# Editing a nanobody against an ATPase N-terminal domain protein

The starting design was a 119-residue nanobody that lay against strands and loops of its target, using all three CDRs and part of its framework. That target was an ATPase F1/V1/A1 complex alpha/beta subunit N-terminal domain-containing protein from an Armatimonadota bacterium, possibly just one domain of it. None of these binders was made or assayed, so every structure and binding effect is a prediction.

Target sequence: MVVGKIWRISGPLVIAENMKGAQVYEVVEVGDEALIGEIIGLEGDRAIIQVYEDTGGLTVGEKVVGTGKPLLPY

Starting design: EVQLVESGGGVVQPGGSLRLSCAASGSTSDAVLTAWYRQAPGKQRELVALIFRSGNTRSADSVKGRFTISRVNAKDTVYLQMNSLRPEDTALYYCYMLIISGGVAFDYWGQGTLVTVSS

Folding the sequences together gives this model.
């Protein structure tokens, strides 16, 4: 189980660090509120995450929890 | 544990309409999305439409403008309104639900409801 933290928030886009082992298309819980996001890109130990809920309450440093499952099954 | 039951399928002429229902029973408070998939004989299963916990929706390009997903009564029933039906919409339609609790994801599928579009 990958556990990282929010490094940057830009509208619905969140960049998390310490995401080694995460996969593209993996669904993640973002922040202490466990907002739903999907990894859309990986760069080093960082993950680029599309969040599907309002990010207005998030702050840098909140946890990001990987689920190891895709958002949508093929 | 969650169980999904689809209903509303049937036989309809081209150009007709149907409304599919997906009724969920069990513990759905952690549901993060509900979706409709379809599978025609000999073809791969494909996403038709989805609705997020937030109420935001998405649809496949092949059904945009014709199909609308919606939800009522605190996420216990999700509908697919299907208008302007075509023979190529003939398929078994499945309800899908994703639940995430404490970083653990669970997915659930219904048994499906058959839609046949034929003159």
């Amino acid at each position: 189980m990958v556990v990282g933290k929010i490094w940057r928030i830009s509208g619905p886009l969140v960049i998390a660090e310490n995401m080694k082992g995460a996969q593209v298309y993996e669904v993640v819980e973002v922040g202490d509120e466990a907002l739903i996001g999907e990894i859309i890109g990986l760069e080093g130990d960082r993950a680029i995450i599309q969040v599907y809920e309002d990010t207005g309450g998030l702050t840098v440093g909140e946890k990001v929890v990987g689920t190891g499952k895709p958002l949508l099954p093929y | 544990e969650v169980q999904l039951v689809e209903s509303g399928g049937g036989v309809v002429q081209p150009g007709g309409s149907l409304r599919l229902s997906c009724a969920a029973s069990g513990s759905t408070s952690d549901a993060v999305l509900t979706a409709w998939y379809r599978q025609a004989p000999g073809k791969q299963r494909e996403l038709v439409a989805l609705i997020f916990r937030s109420g935001n929706t998405r649809s496949a390009d092949s059904v945009k403008g014709r199909f609308t997903i919606s939800r009522v009564n605190a996420k216990d029933t999700v509908y697919l309104q299907m208008n302007s039906l075509r023979p190529e919409d003939t398929a078994l339609y499945y309800c899908y639900m994703l639940i995430i609790s404490g970083g653990v994801a669970f997915d659930y599928w219904g048994q499906g409801t058959l839609v046949t579009v034929s003159s």

Numbering runs sequentially along each chain, without an antibody scheme. The target's C-terminal L71, L72 and P73 rested against the binder's L33, Y37, L47, L50, Y96, L98 and W109. In CDR1, V32 met target I36. In CDR2, F52 lay against target Y52 and L71, and R53 formed a salt bridge with target E53. In CDR3, I100 covered target V27, E29 and T67, the backbones of G103 and A105 hydrogen-bonded to target E29 and K69 respectively, and D107 paired with that lysine.

## Y96H

With Y96H in CDR3, predicted affinity decreased sharply from the starting design. The tyrosine had rested on target P73, whereas the histidine design could not be placed reliably. A smaller, more polar ring probably made a poorer partner for proline.

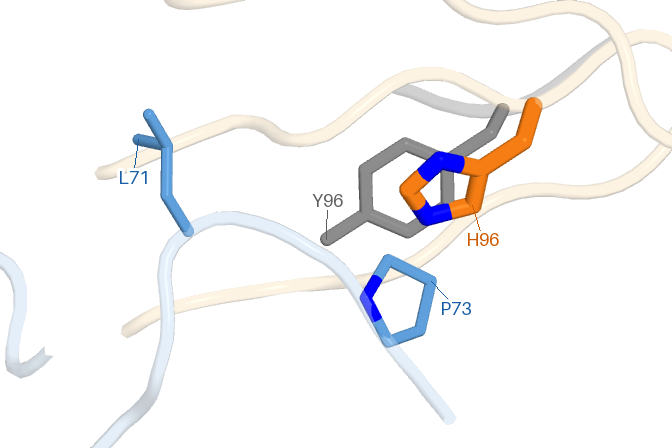
Y96H beside target L71 and P73, with the old side chain gray, the new one orange and the target's residues blue. Throughout, dashed lines are the polar contacts of just the one model drawn; only those that persist from model to model count as bonds in the text.

## L33Y, Y96W and G102L

The design combining L33Y, Y96W and G102L scored far below the start. L33 had contacted target L71 and L72, Y96 had met target P73, and G102 had only grazed target E29. No dependable pose emerged. All three residues grew, so crowding was plausible, though this design alone could not locate the cause.

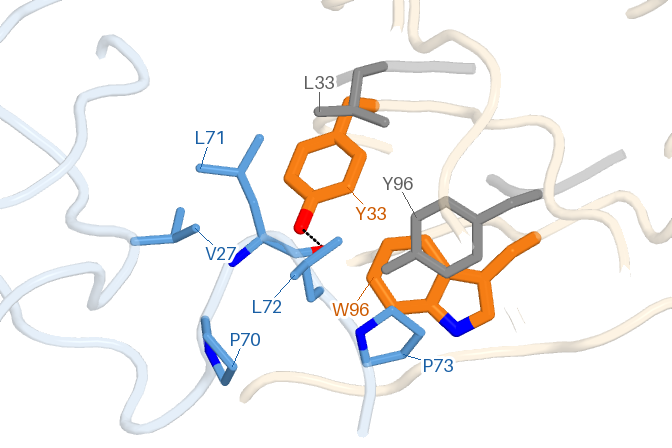
L33Y and Y96W with target V27 and P70 through P73.

## L33Y

On its own, L33Y was predicted to weaken binding greatly, and the pose became uncertain. This CDR1 edit was therefore enough for a large loss. Leucine had nestled against target L71 and L72, where a longer, rigid ring with a hydroxyl may not have fitted.

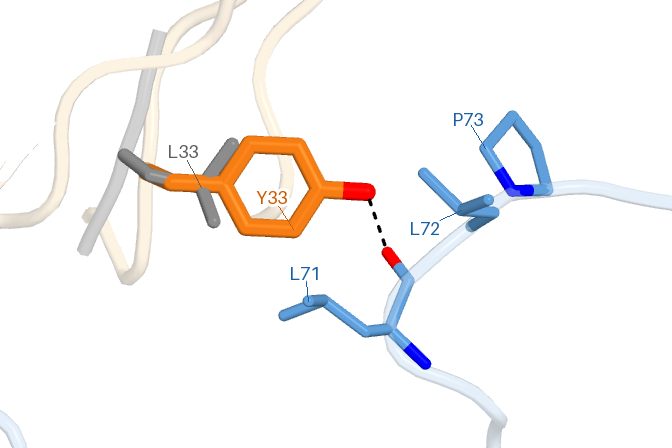
L33Y beside target L71, L72 and P73.

## F52L, R53F and I100F

Together, F52L, R53F and I100F scored far below the start, with no trustworthy placement. Phenylalanine could reproduce neither R53's salt bridge to target E53 nor its hydrogen bond to the backbone of target A34. The other edits reshaped side chains facing target Y52 and V27, so any of the three could have contributed.

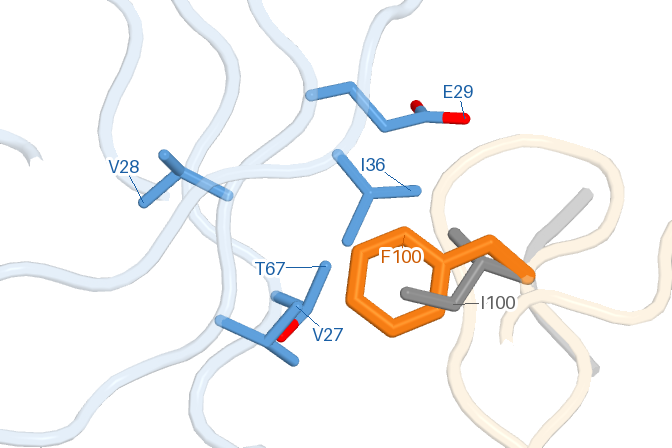
I100F laid onto the earlier pose, near target V27, E29, I36 and T67.

## G103N

Predicted affinity decreased steeply with G103N in CDR3, and the binding geometry was left unresolved. Glycine had hydrogen-bonded through its backbone to target E29. That approach may have required glycine's flexibility, or simply the absence of a side chain.

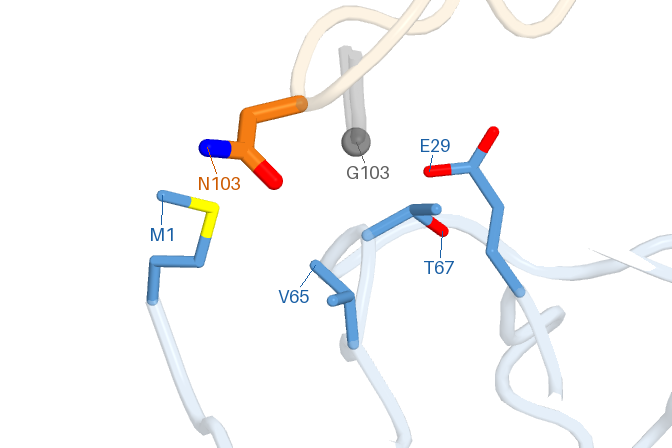
G103N laid onto the earlier pose, near target M1, E29, V65 and T67.

## I99T

I99T was predicted to strengthen binding, and this design became the running best. Neither residue at this CDR3 position kept a lasting contact with the target, although binder A105 gained packing against target T67. The loop may have settled differently, but direct contacts did not explain the gain.

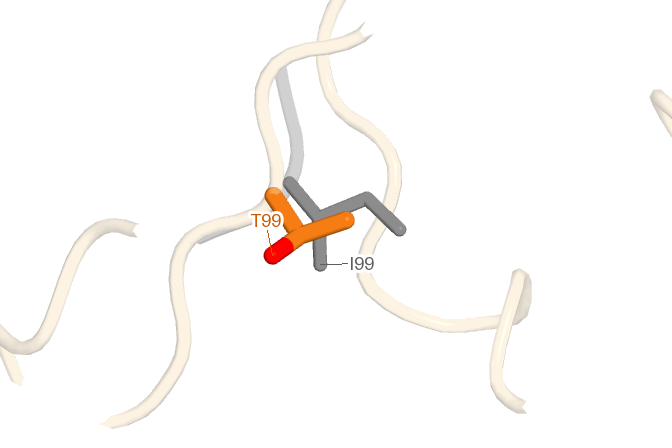
I99T, with no target residue near enough to be drawn.

## F52L, N56R and I100R

Adding F52L, N56R and I100R gave a design that scored far below the running best. L52 met target I36, Y52 and E53. R56 hydrogen-bonded to the backbone of target Y52, a residue N56 had only brushed. R100 formed a salt bridge with target E29 but gave up the packing on target V27 and T67.

The pose also shifted: binder Y37 moved its hydrogen bond from the backbone of target P73 to that of L71, R45 lost its bond to target Y74, and L47 left target L72. The new polar contacts apparently did not make up for the disruption.

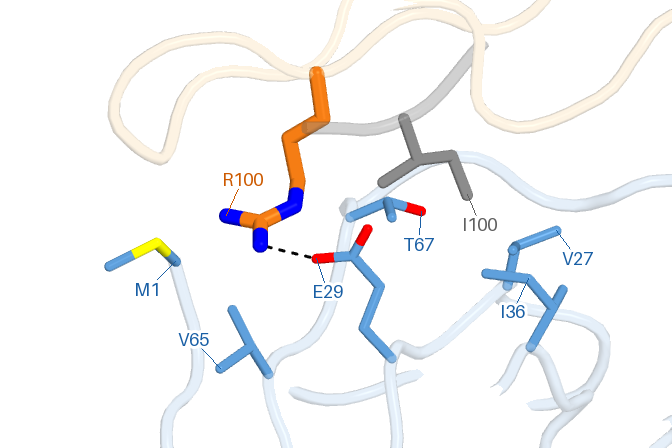
I100R among target V27, E29, I36, V65 and T67.

## V32L

V32L in CDR1 was predicted to weaken binding severely. Valine had sat against target I36, and with leucine no convincing pose remained. Both are hydrophobic, so the likely difficulty was leucine's extra length or different branching.

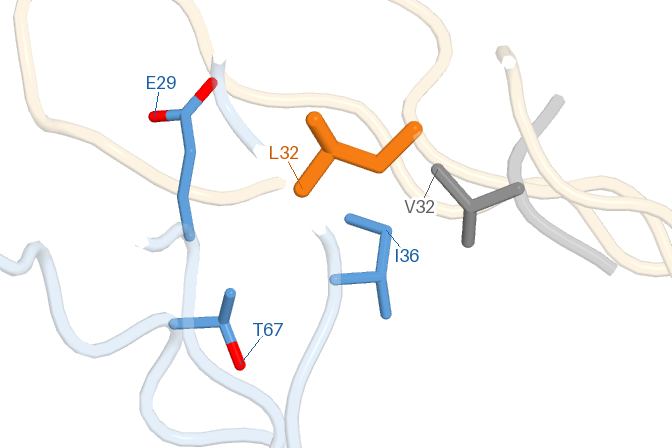
V32L near target E29, I36 and T67.

## R58M, G102P and D107Y

With R58M, G102P and D107Y, predicted affinity increased, and all three joined I99T in the running best. In CDR3, Y107 exchanged aspartate's salt bridge to target K69 for packing on K69, P70 and P73, plus a hydrogen bond to the P70 backbone. An aromatic ring suits prolines and the hydrocarbon stem of lysine. Binder Y96 also gained a bond to the backbone of target L71, while Y37 lost its packing on target P73.

M58 made no persistent contact and P102 only skimmed target E29. The tyrosine thus offered the most visible explanation, but no design isolated it.

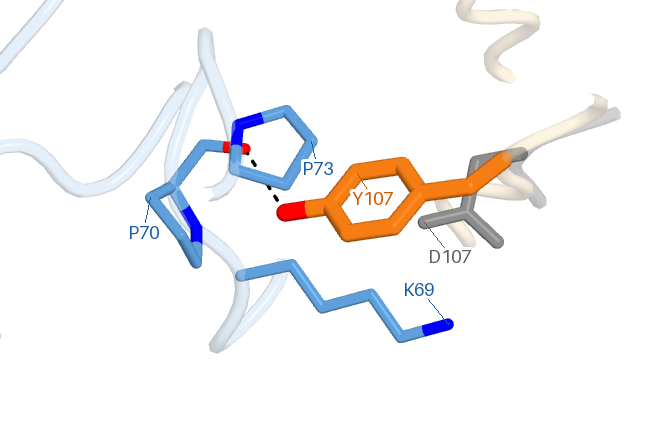
D107Y with target K69, P70 and P73.

## R53T, S54R and F106N

The design with R53T, S54R and F106N scored below the running best. Within CDR2, the salt bridge to target E53 passed from position 53 to R54, but T53 kept neither the bond to the backbone of target A34 nor the packing on target I36. Position 106 stayed at the fringe of target K69. This suggested that R53 had supplied more than charge.

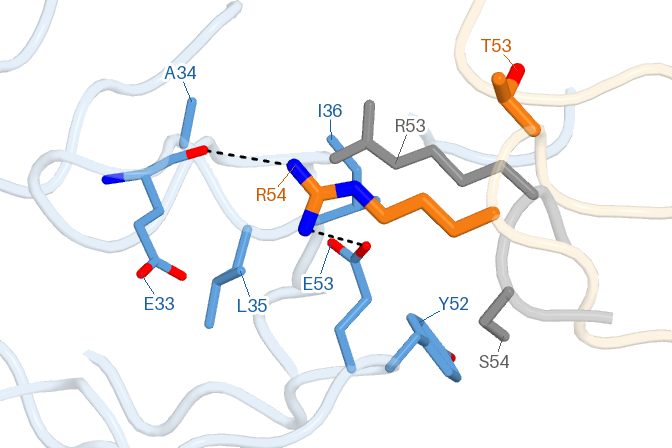
R53T and S54R near target A34, I36, Y52 and E53.

## L33F

L33F brought a large decrease in predicted affinity. Leucine had lain against target L71, and the phenylalanine design found no reliable seat. Since tyrosine had fared similarly, the aromatic ring's bulk or shape seemed a likelier problem than the hydroxyl.

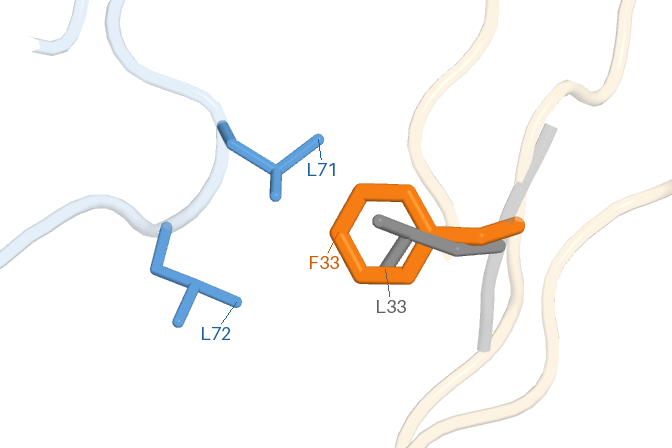
L33F beside target L71 and L72.

## A105D

A105D in CDR3 scored far below the running best, and its placement was unclear. Alanine had tucked against target T67 and K69 while bonding to K69 through its backbone. Despite the nearby positive charge, the spot may have been too tight or too sheltered from water for aspartate.

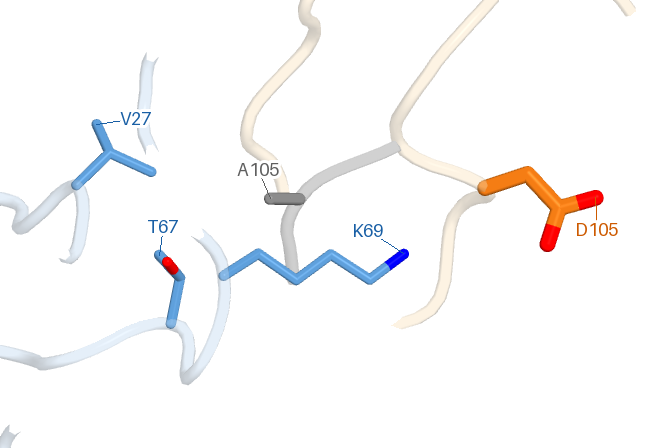
A105D laid onto the earlier pose, near target V27, T67 and K69.

## V32I, Y96F and Y107G

V32I, Y96F and Y107G together were predicted to weaken binding greatly, leaving no credible pose. Glycine removed the ring that had spanned target K69, P70 and P73. Phenylalanine lacked the hydroxyl for bonding to the backbone of target L71, and isoleucine added bulk beside target I36. Their separate costs remained unknown.

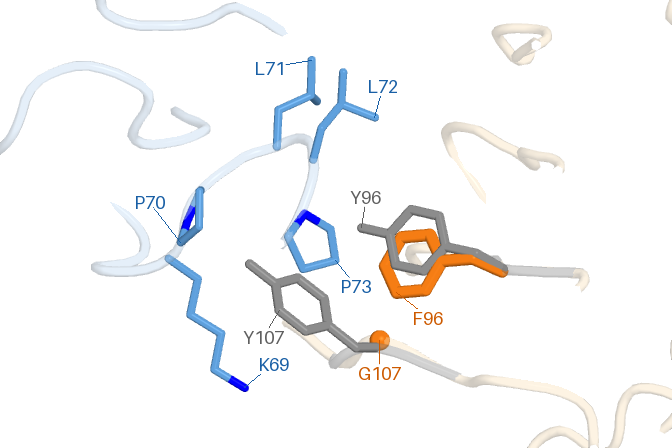
Y107G and Y96F laid onto the earlier pose, along target K69 through P73.

## S54V

Predicted affinity increased with S54V, which was carried into the running best. This CDR2 serine had hardly reached target Y52, whereas valine settled against target E53. It probably added nonpolar contact along the glutamate's stem, while binder R53 kept its salt bridge.

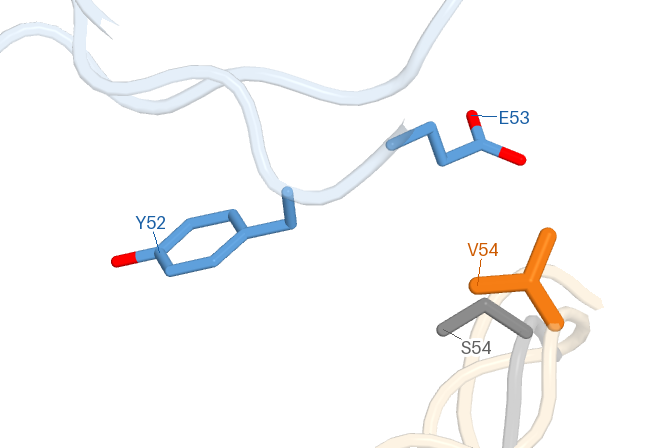
S54V beside target Y52 and E53.

## I100R

Taken alone, I100R scored far below the running best and could not be positioned with confidence. Isoleucine had covered target V27, E29 and T67. Even with a glutamate present, that patch seemed to favor compact hydrophobic packing over a long, charged side chain.

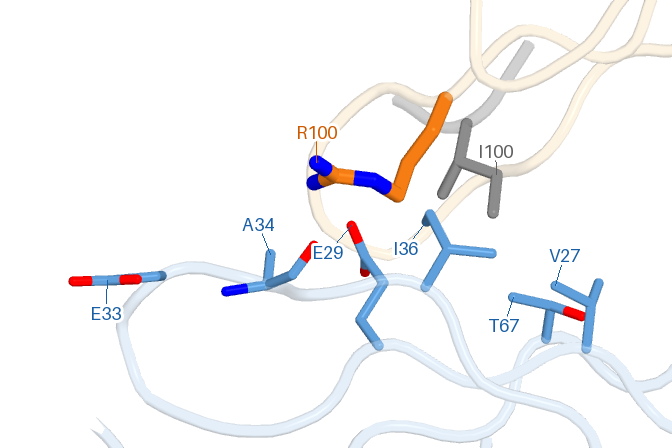
I100R laid onto the earlier pose, near target V27, E29, I36 and T67.

## Y96V, L98F and I100L

With Y96V, L98F and I100L, predicted affinity decreased sharply. V96 still touched target P73 but made no bond to target L71. F98 traded target L71 for K69, and L100 lost target V27. The backbone bonds from binder G103 and A105 also disappeared, suggesting that these hydrophobic replacements had jointly unseated CDR3.

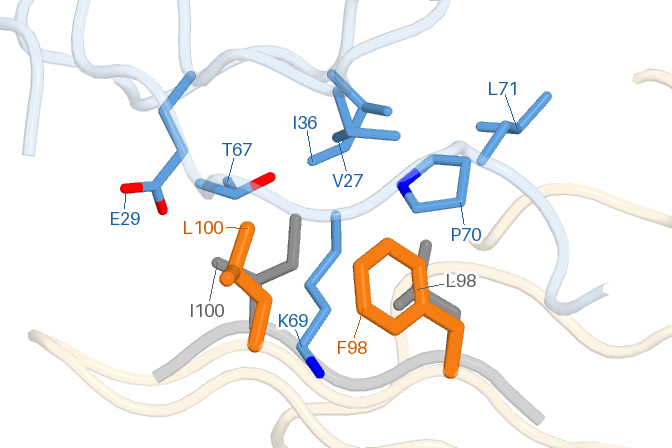
I100L and L98F near target V27, E29, T67, K69 and L71.

## The resulting design and what the target favored

The overall best carried S54V, R58M, I99T, G102P and D107Y. It scored far above the start, with a confidently predicted interface.

Final design: EVQLVESGGGVVQPGGSLRLSCAASGSTSDAVLTAWYRQAPGKQRELVALIFRVGNTMSADSVKGRFTISRVNAKDTVYLQMNSLRPEDTALYYCYMLTISPGVAFYYWGQGTLVTVSS

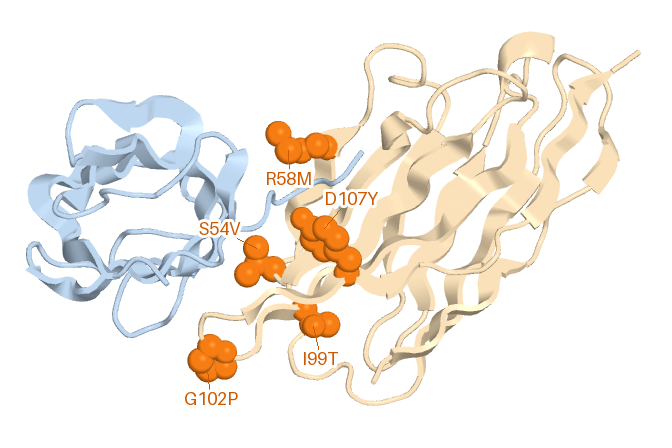
The whole final complex, with the target pale blue, the binder pale orange and side chains that differ from the start as orange spheres.

The predictions favored a close-fitting nonpolar surface around the target's K69 to P73 stretch. The binder supplied leucines at 33, 47, 50 and 98, aromatic F52 and W109, and tyrosines at 37, 96 and 107 that hydrogen-bonded to the target's backbone. Of these, positions 37, 47, 50 and 109 were never varied.

Elsewhere, they favored valine at binder 32 against target I36, isoleucine at 100 across target V27, E29 and T67, and arginine at 53 with valine at 54 beside target E53. Small residues at binder 103 and 105 appeared to let the CDR3 backbone approach closely.

They disfavored aromatic rings at binder 33, leucine at 32, histidine at 96 and asparagine at 103. They also disfavored arginine at 100 and aspartate at 105, where a nearby opposite charge on the target seemed to matter less than a snug fit.